Interviewer: The target is a GNAT family acetyltransferase from Eubacteriales: MTAEHTIRKMKAEDLDVVMEIWLDTNMRAHNFISQSYWEDNVQSVRDMISKAEVYVWEEDIGGAIRGFIGLCGNDVGGIFVSSTAQSAGIGSALMAHVKKIRQSLTLTVYEKNKRAVRFYEHERFRIKSETVDENTKEKEFIMVWKAQGQTD

The starting antibody Fv is: VH: QVQLVQSGAEVKKPGASVKVSCKASGYTSTLYILNWMRQAPGQGLEWMGWIFTEDGMTTYADKFQGRVTFTLDTSISTAYMELSRLRSDDTAVYYCARMEEDEDTGKKTKIWGQGTLVTVSS VL: DVVMTQSPLSLPVTLGQPASISCRSSQSLRRIFLVRALHWYLQKPGQSPQLLIYEVSYRASGVPDRFSGSGSGTDFTLKISRVEAEDVGVYYCMQNLEVPYTFGQGTKLEIK

A model of the two together, with the target as the first chain:
Amino acid sequence: MTAEHTIRKMKAEDLDVVMEIWLDTNMRAHNFISQSYWEDNVQSVRDMISKAEVYVWEEDIGGAIRGFIGLCGNDVGGIFVSSTAQSAGIGSALMAHVKKIRQSLTLTVYEKNKRAVRFYEHERFRIKSETVDENTKEKEFIMVWKAQGQTD
Amino acid sequence: QVQLVQSGAEVKKPGASVKVSCKASGYTSTLYILNWMRQAPGQGLEWMGWIFTEDGMTTYADKFQGRVTFTLDTSISTAYMELSRLRSDDTAVYYCARMEEDEDTGKKTKIWGQGTLVTVSS
Amino acid sequence: DVVMTQSPLSLPVTLGQPASISCRSSQSLRRIFLVRALHWYLQKPGQSPQLLIYEVSYRASGVPDRFSGSGSGTDFTLKISRVEAEDVGVYYCMQNLEVPYTFGQGTKLEIK
């Protein structure tokens, strides 16, 4: 089931494949938003990802990158898993990695992205509040996670 | 062309309330976020909150929480902002605004009401 | 709250010359990888504000192409390639990523 893998920081040479995964996953996951929205933002997102804290899931044999997770402080920008390697384990492994290096995490997710909402709930995030993205007019959950045993 | 027309200027005493209306006309979507801002004389813009027309969900800036209420009457395409327990520092021009998309070009614009001066003086 | 800091606050310009206004946010205005939550408004004397630039770099409907926006993360710039008399007013940057939405202090553009 689980391919042997390494989770590591993104390198400059990873950027092309990371962008392919980003575009494909967003277009598949957010069909309620026009595809041109994602395509028009590719270059801007590429610039942001090149400067962000990003971890990749890399197969040990062959070195293929099958997913990544991005952070800005405690905010999770998202978890992106290649459609050709859809496995429940890749997303959880990426999340487990960032949970080791953070005391708390926050994220925002479209309510209509039911699969992502269920994934984050399984990962012990809880819904803190709702908002609306003024630009897309789509409702979003703000979700939070805190490390267990962090009490004082 | 969507237009937002606000109610007229008001003079109020401290402790009173004011209710500003914002009526939409022209071709308009019924699904939108209406923002409320204010601008004190000689000062910059300050966001007060918004109301979402889908279900009436509201968000208020913390400094107005407990004093401001946004409401809708969708039958007449009109939104209202009510501010209570007025103080002299509530003297400002109050604006409603919403995002629109130009159906010919796909470019966005923001439609602002003309503003409503509320003067609070003893 | 996200603090928006504009520079300069007063900008006298000779007609036909370029102008540039900076806006800095106290935290990143990306909801990482998607969000372009920085907008520019102009308030001409005696008028309601009008949208100039939305989502960092897109010109609003009816805005001349001498206006352009750029930037990312925390640092943003509005440029006017050639200032015209009609450009007089106060320019505000604004973020709508986090509640409360916040404006910069304003930059008053004047013809000298």

What does the site look like?

Designer: It spans a helical region around Tyr37 and Met48, neighboring strands, and a charge-rich stretch from Glu130 to Glu140. Antibody residues carry VH or VL and are numbered sequentially along each chain; unlabelled residues are the target's. The structures are computed rather than measured, so every effect on binding is a prediction.

Interviewer: How does VH p.Phe52Arg fare?

Designer: It is computed to be unfavorable. Neither the start nor this CDR-H2 variant docks reliably, so contacts cannot explain why.

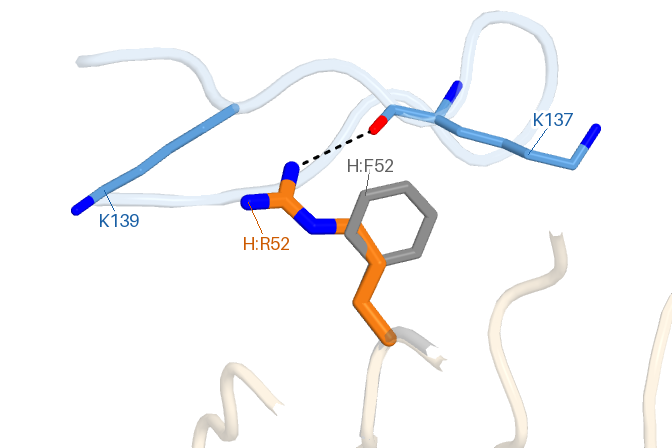
VH p.Phe52Arg, with the old binder overlaid on the new pose, shows the old side chain in gray, the new in orange, and target Lys137 and Lys139 in blue. Here and below, any dashes link polar atoms that lie close in one sampled model; the description keeps to bonds found in a majority of the models.

Interviewer: What about VL p.Val35Pro?

Designer: That swap is predicted to be advantageous and enters the parent sequence. A credible pose appears, although the proline only grazes Asn135. Its ring may help by restricting the CDR-L1 backbone.

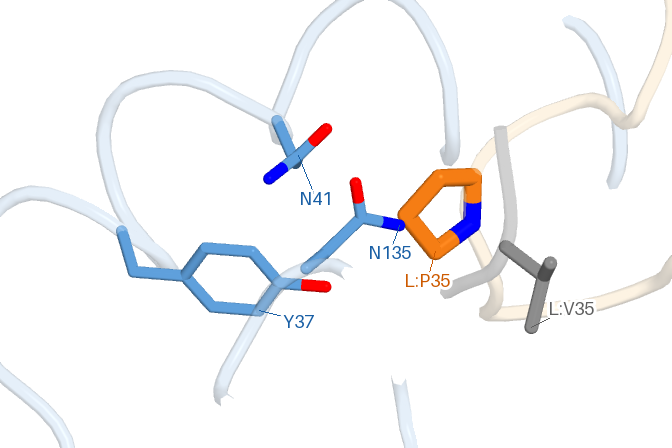
VL p.Val35Pro is shown with Tyr37, Asn41 and Asn135.

Interviewer: And VH p.Phe52Tyr/p.Lys108Tyr?

Designer: The pair is predicted to be damaging. In the parent sequence, VH Phe52 rests against Val132 and Lys139, while VH Lys108 in CDR-H3 hydrogen-bonds to Asn135. With the tyrosines the pose becomes uncertain, and neither swap can be blamed alone.

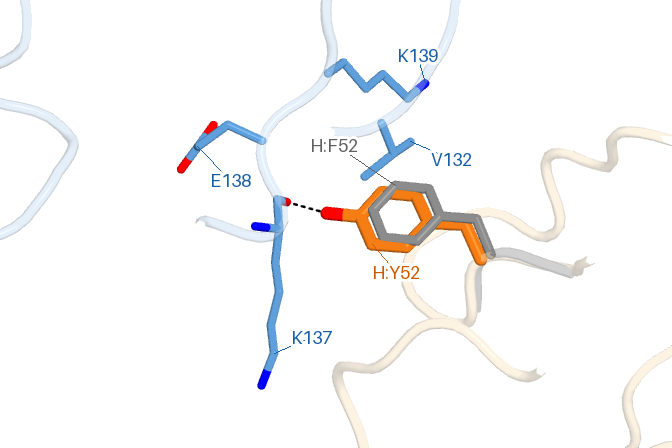
VH p.Phe52Tyr is shown with Val132, Lys137, Glu138 and Lys139.

Interviewer: What does VH p.Tyr32Arg do?

Designer: It is computed to be strongly unfavorable. This CDR-H1 tyrosine only brushes Lys137, yet arginine leaves no dependable pose. So slight a contact does not explain the loss.

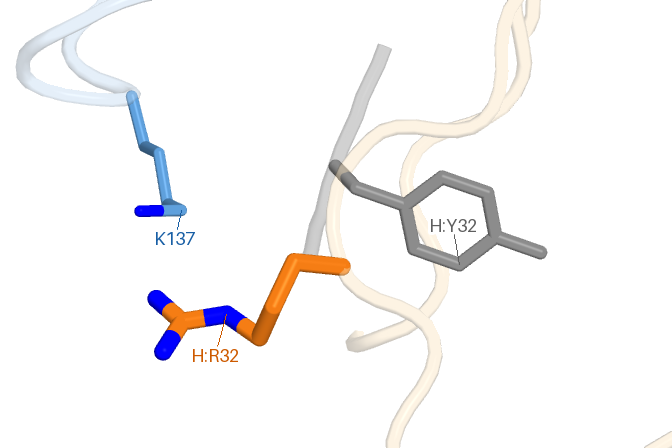
VH p.Tyr32Arg is shown with Lys137.

Interviewer: And VH p.Tyr32Leu?

Designer: Leucine is predicted to be severely damaging too, and the docking is again unresolved. Since charged and aliphatic replacements both fare badly, I infer that the aromatic ring supports the loop's shape.

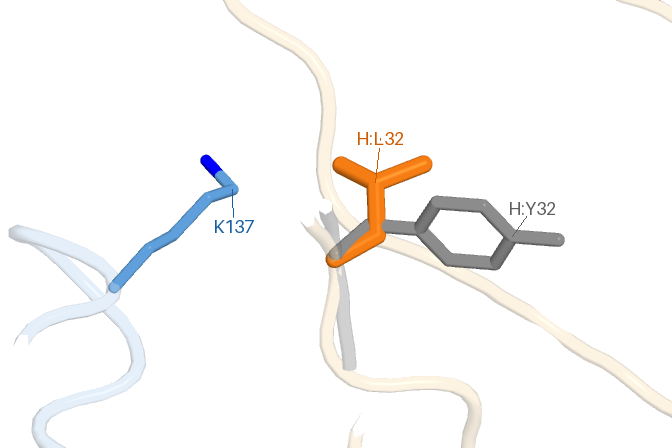
VH p.Tyr32Leu is overlaid on the earlier pose, with Lys137.

Interviewer: How about VH p.Asp55Asn?

Designer: It is computed to be highly unfavorable. The CDR-H2 aspartate forms a salt bridge with Lys139. Asparagine, similar in size but neutral, gives no reliable pose, suggesting that the charge matters.

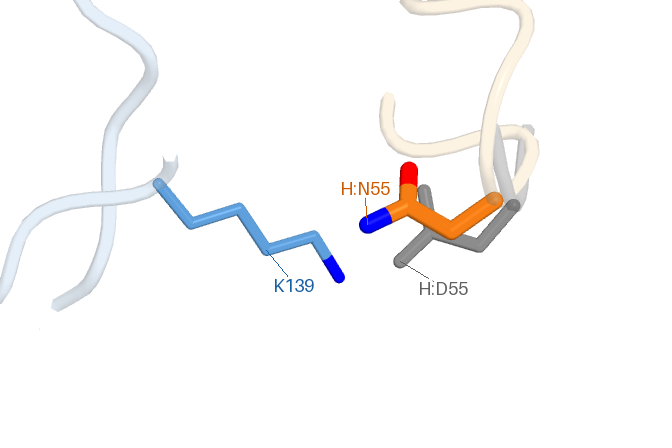
VH p.Asp55Asn is overlaid on the earlier pose, with Lys139.

Interviewer: What happens with VH p.Leu31Tyr/p.Lys108Ser?

Designer: This variant is predicted to be very damaging. VH Leu31 lies against Lys137 and VH Lys108 bonds to Asn135 beforehand; afterward, the complex has no trustworthy arrangement. The swaps' effects cannot be separated.

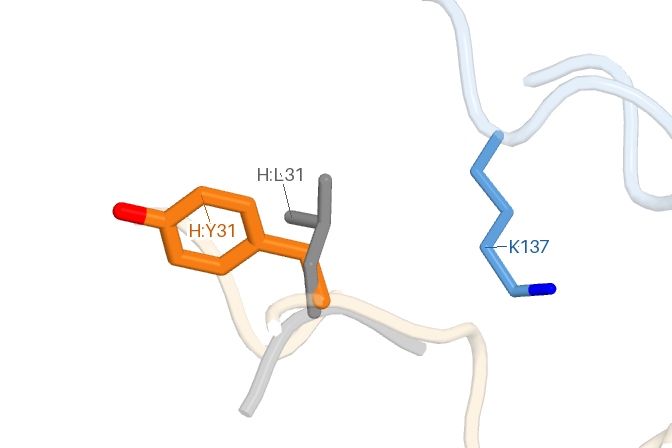
VH p.Leu31Tyr is shown with Lys137.

Interviewer: And VH p.Leu31Lys/VL p.Ile32Gly?

Designer: Together they are computed to be favorable, and both join the parent sequence. VH Lys31 keeps the contact with Lys137, hydrogen-bonds to its backbone and forms a salt bridge with Glu138, despite the nearby positive Lys112. VL Gly32 trades isoleucine's packing against Ala52, Gly70, Leu71 and Cys72 for a backbone hydrogen bond to Asp75.

Nearby, VL Phe33 leaves Trp22 and gains Cys72, and VL Leu34 meets Asn41. Asn135 now bonds to VL Glu55 instead of VH Lys108. The gain could reflect charge pairing, a reseated CDR-L1, or both.

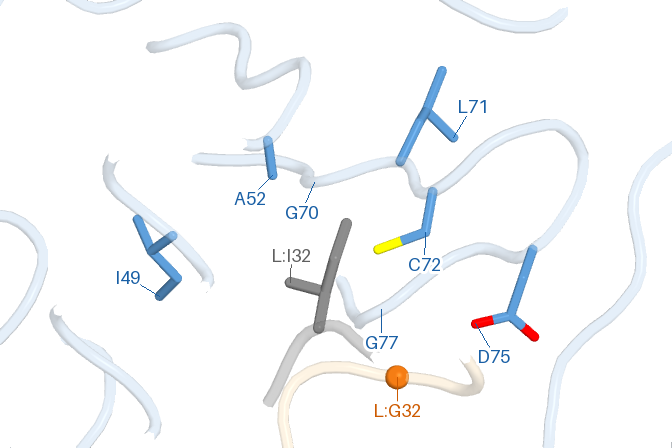
VL p.Ile32Gly is shown with Ala52, Gly70, Leu71, Cys72 and Asp75.

Interviewer: What of VL p.Arg36Lys?

Designer: It is predicted to be tolerated, but is not kept. The CDR-L1 arginine forms salt bridges with Asp133 and Glu140. Lysine retains the Asp133 bridge and hydrogen-bonds to Tyr110, which may offset losing Glu140.

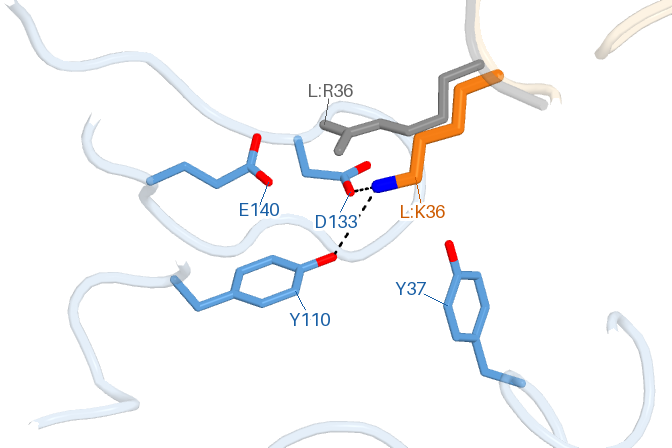
VL p.Arg36Lys is shown with Tyr110, Asp133 and Glu140.

Interviewer: How does VH p.Phe52Lys compare?

Designer: It is computed to be unfavorable. Ring packing against Val132 and Lys139 gives way to a hydrogen bond with the Lys137 backbone. VH Lys31 also loses its Glu138 bridge, although VL Arg31 gains bridges to Asp133 and Glu140. Every replacement tried here is more polar than phenylalanine, so the spot probably prefers a nonpolar ring.

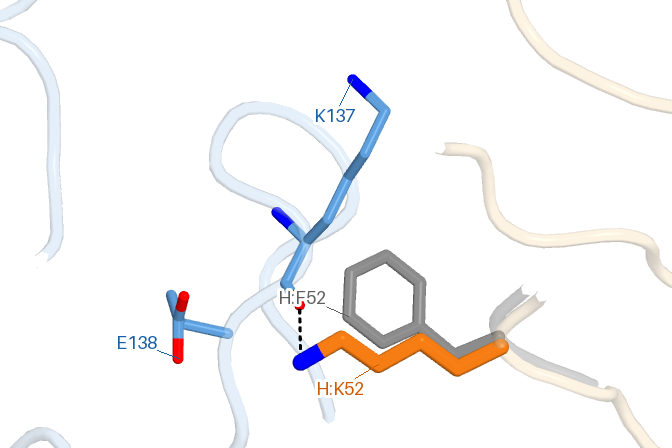
VH p.Phe52Lys is shown with Lys137 and Glu138, the old binder overlaid on the new pose.

Interviewer: And VL p.Glu55Ser?

Designer: This CDR-L2 swap is predicted to be advantageous and is carried forward. Serine hydrogen-bonds to Asn135, as glutamate does. Meanwhile VH Ile33 reaches Lys137, and VL Tyr58 bonds to the Asp40 backbone. Shedding a negative charge may ease the approach to a site rich in acidic residues.

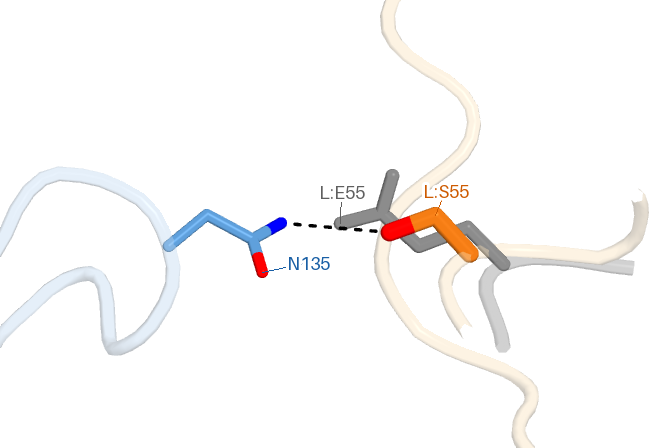
VL p.Glu55Ser is shown with Asn135.

Interviewer: What about VH p.Asp55Glu/VL p.Arg36Tyr?

Designer: The combination is predicted to be damaging. VH Glu55 preserves the Lys139 salt bridge, but VL Tyr36 sits against Met48, giving up Asp133 and Glu140. VL Arg31 takes over those acids and leaves Thr108, while VL Gly32 loses Asp75. That rearrangement may be the cost, though the VH swap could contribute, as VH Met57 also shifts from Lys139 to Glu130.

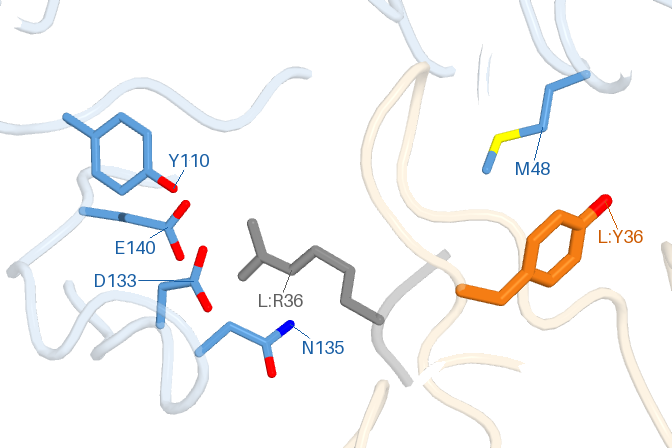
VL p.Arg36Tyr is shown with Met48, Asp133 and Glu140.

Interviewer: And VH p.Lys108Phe/VL p.Arg30Gln?

Designer: They are computed to be neutral, so the parent sequence stands. VH Phe108 still touches Asn135 but lacks lysine's bond to its backbone. VL Gln30 lies along Met48 and Cys72 just as arginine does. Neither positive charge appears essential.

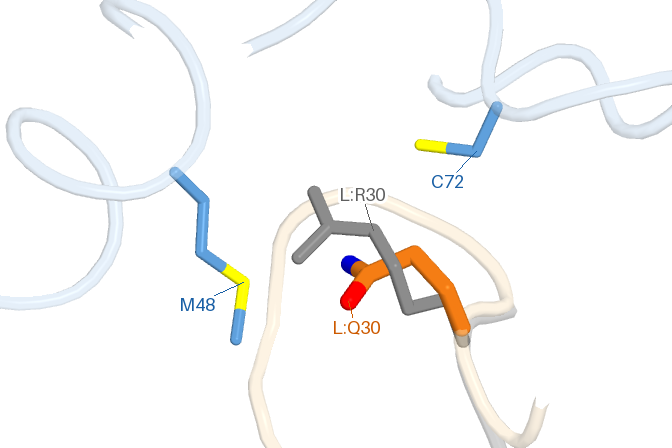
VL p.Arg30Gln is shown with Met48 and Cys72.

Interviewer: How does VH p.Asn35Gln/VL p.Ser55Arg do?

Designer: This variant is predicted to be tolerated, without being adopted. VH Gln35 maintains asparagine's hydrogen bond to Glu134. VL Arg55 exchanges serine's bond to Asn135 for a bond to Asn41, and leans on Tyr37 and Asn135. There seems to be room for a long side chain, which fits charge being glutamate's drawback there.

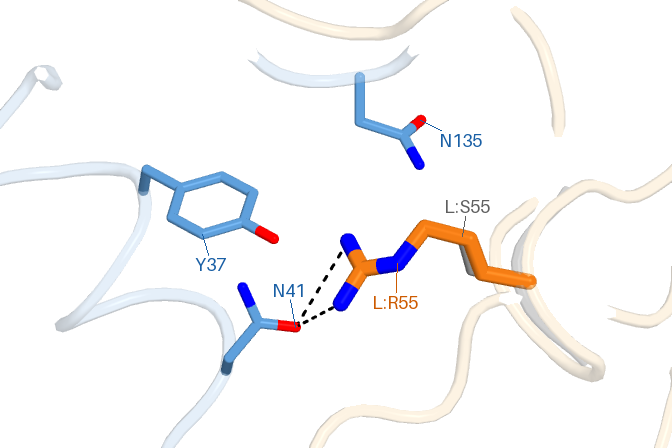
VL p.Ser55Arg is shown with Tyr37, Asn41 and Asn135.

Interviewer: What does VL p.Gly32His do?

Designer: It is computed to be unfavorable. Histidine reaches Thr108, but the backbone bond to Asp75 disappears. VL Leu34 also loses Trp38, and VL Ser55 its bond to Asn135. Glycine plausibly permits a loop shape that bulkier residues disturb.

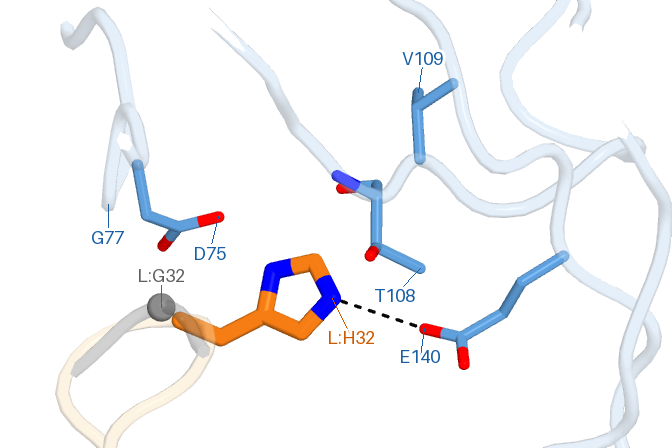
VL p.Gly32His is shown with Asp75, Gly77 and Thr108.

Interviewer: And VH p.Met57Tyr?

Designer: That is predicted to be severely damaging. The CDR-H2 methionine fits against Thr131 and Lys139, whereas tyrosine meets Glu130 instead, and VL Arg30 loses Met48. A flexible chain may follow this surface better than a rigid ring.

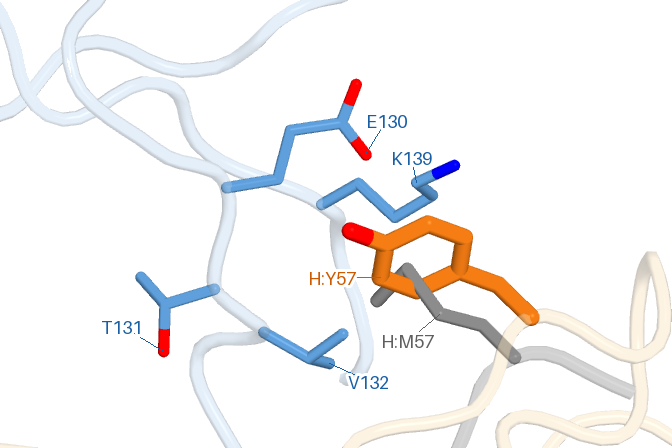
VH p.Met57Tyr is shown with Glu130, Thr131 and Lys139.

Interviewer: How about VH p.Met99Leu?

Designer: It is predicted to be tolerated, and is not retained. Leucine preserves this CDR-H3 contact with Glu134 and adds Asn135, while some packing elsewhere is lost, including VH Ile33 against Lys137. Either nonpolar side chain seems adequate.

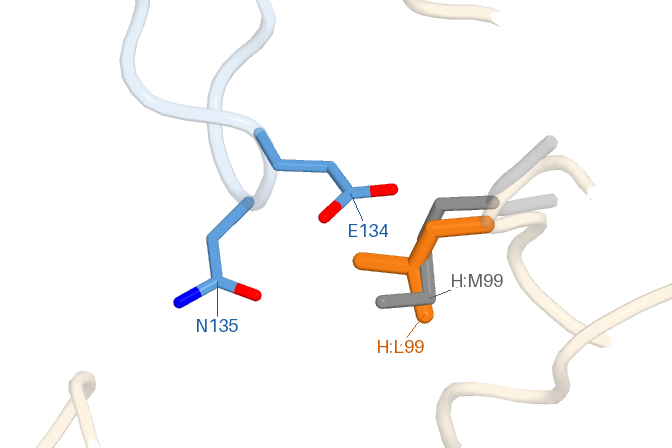
VH p.Met99Leu is shown with Glu134 and Asn135.

Interviewer: Which sequence ranks highest overall?

Designer: The one combining VH p.Leu31Lys with VL p.Ile32Gly/p.Val35Pro/p.Glu55Ser: VH: QVQLVQSGAEVKKPGASVKVSCKASGYTSTKYILNWMRQAPGQGLEWMGWIFTEDGMTTYADKFQGRVTFTLDTSISTAYMELSRLRSDDTAVYYCARMEEDEDTGKKTKIWGQGTLVTVSS VL: DVVMTQSPLSLPVTLGQPASISCRSSQSLRRGFLPRALHWYLQKPGQSPQLLIYSVSYRASGVPDRFSGSGSGTDFTLKISRVEAEDVGVYYCMQNLEVPYTFGQGTKLEIK

It is computed to be far more favorable than the start, with a confidently modelled interface.

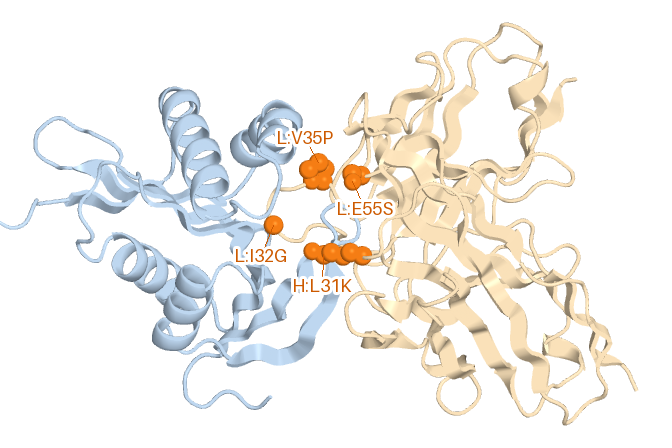
The whole complex shows the target in pale blue, the binder in pale orange, and side chains that differ from the start as orange spheres.

Interviewer: What does this target want from a binder?

Designer: The predictions favor complementary charges along the charge-rich stretch: an acid at VH 55 for Lys139, a base at VL 36 for Asp133 and Glu140, and lysines at VH 31 and VH 110 for Glu138 and Glu134, though neither lysine is assessed alone. Beside these, they favor nonpolar packing from VH Phe52 and flexible VH Met57, with tyrosine retained at VH 32.

In CDR-L1, they favor VL Gly32 and VL Pro35 flanking VL Phe33 and VL Leu34, whose hydrophobic side chains cover Val45, Phe80, Trp22 and Trp38. VL 55 suits a hydrogen-bonding residue without negative charge. The changes to avoid are neutralizing VH Asp55, putting a positive charge at VH 52, removing the ring at VH 32, placing tyrosine at VH 57, and adding bulk at VL 32.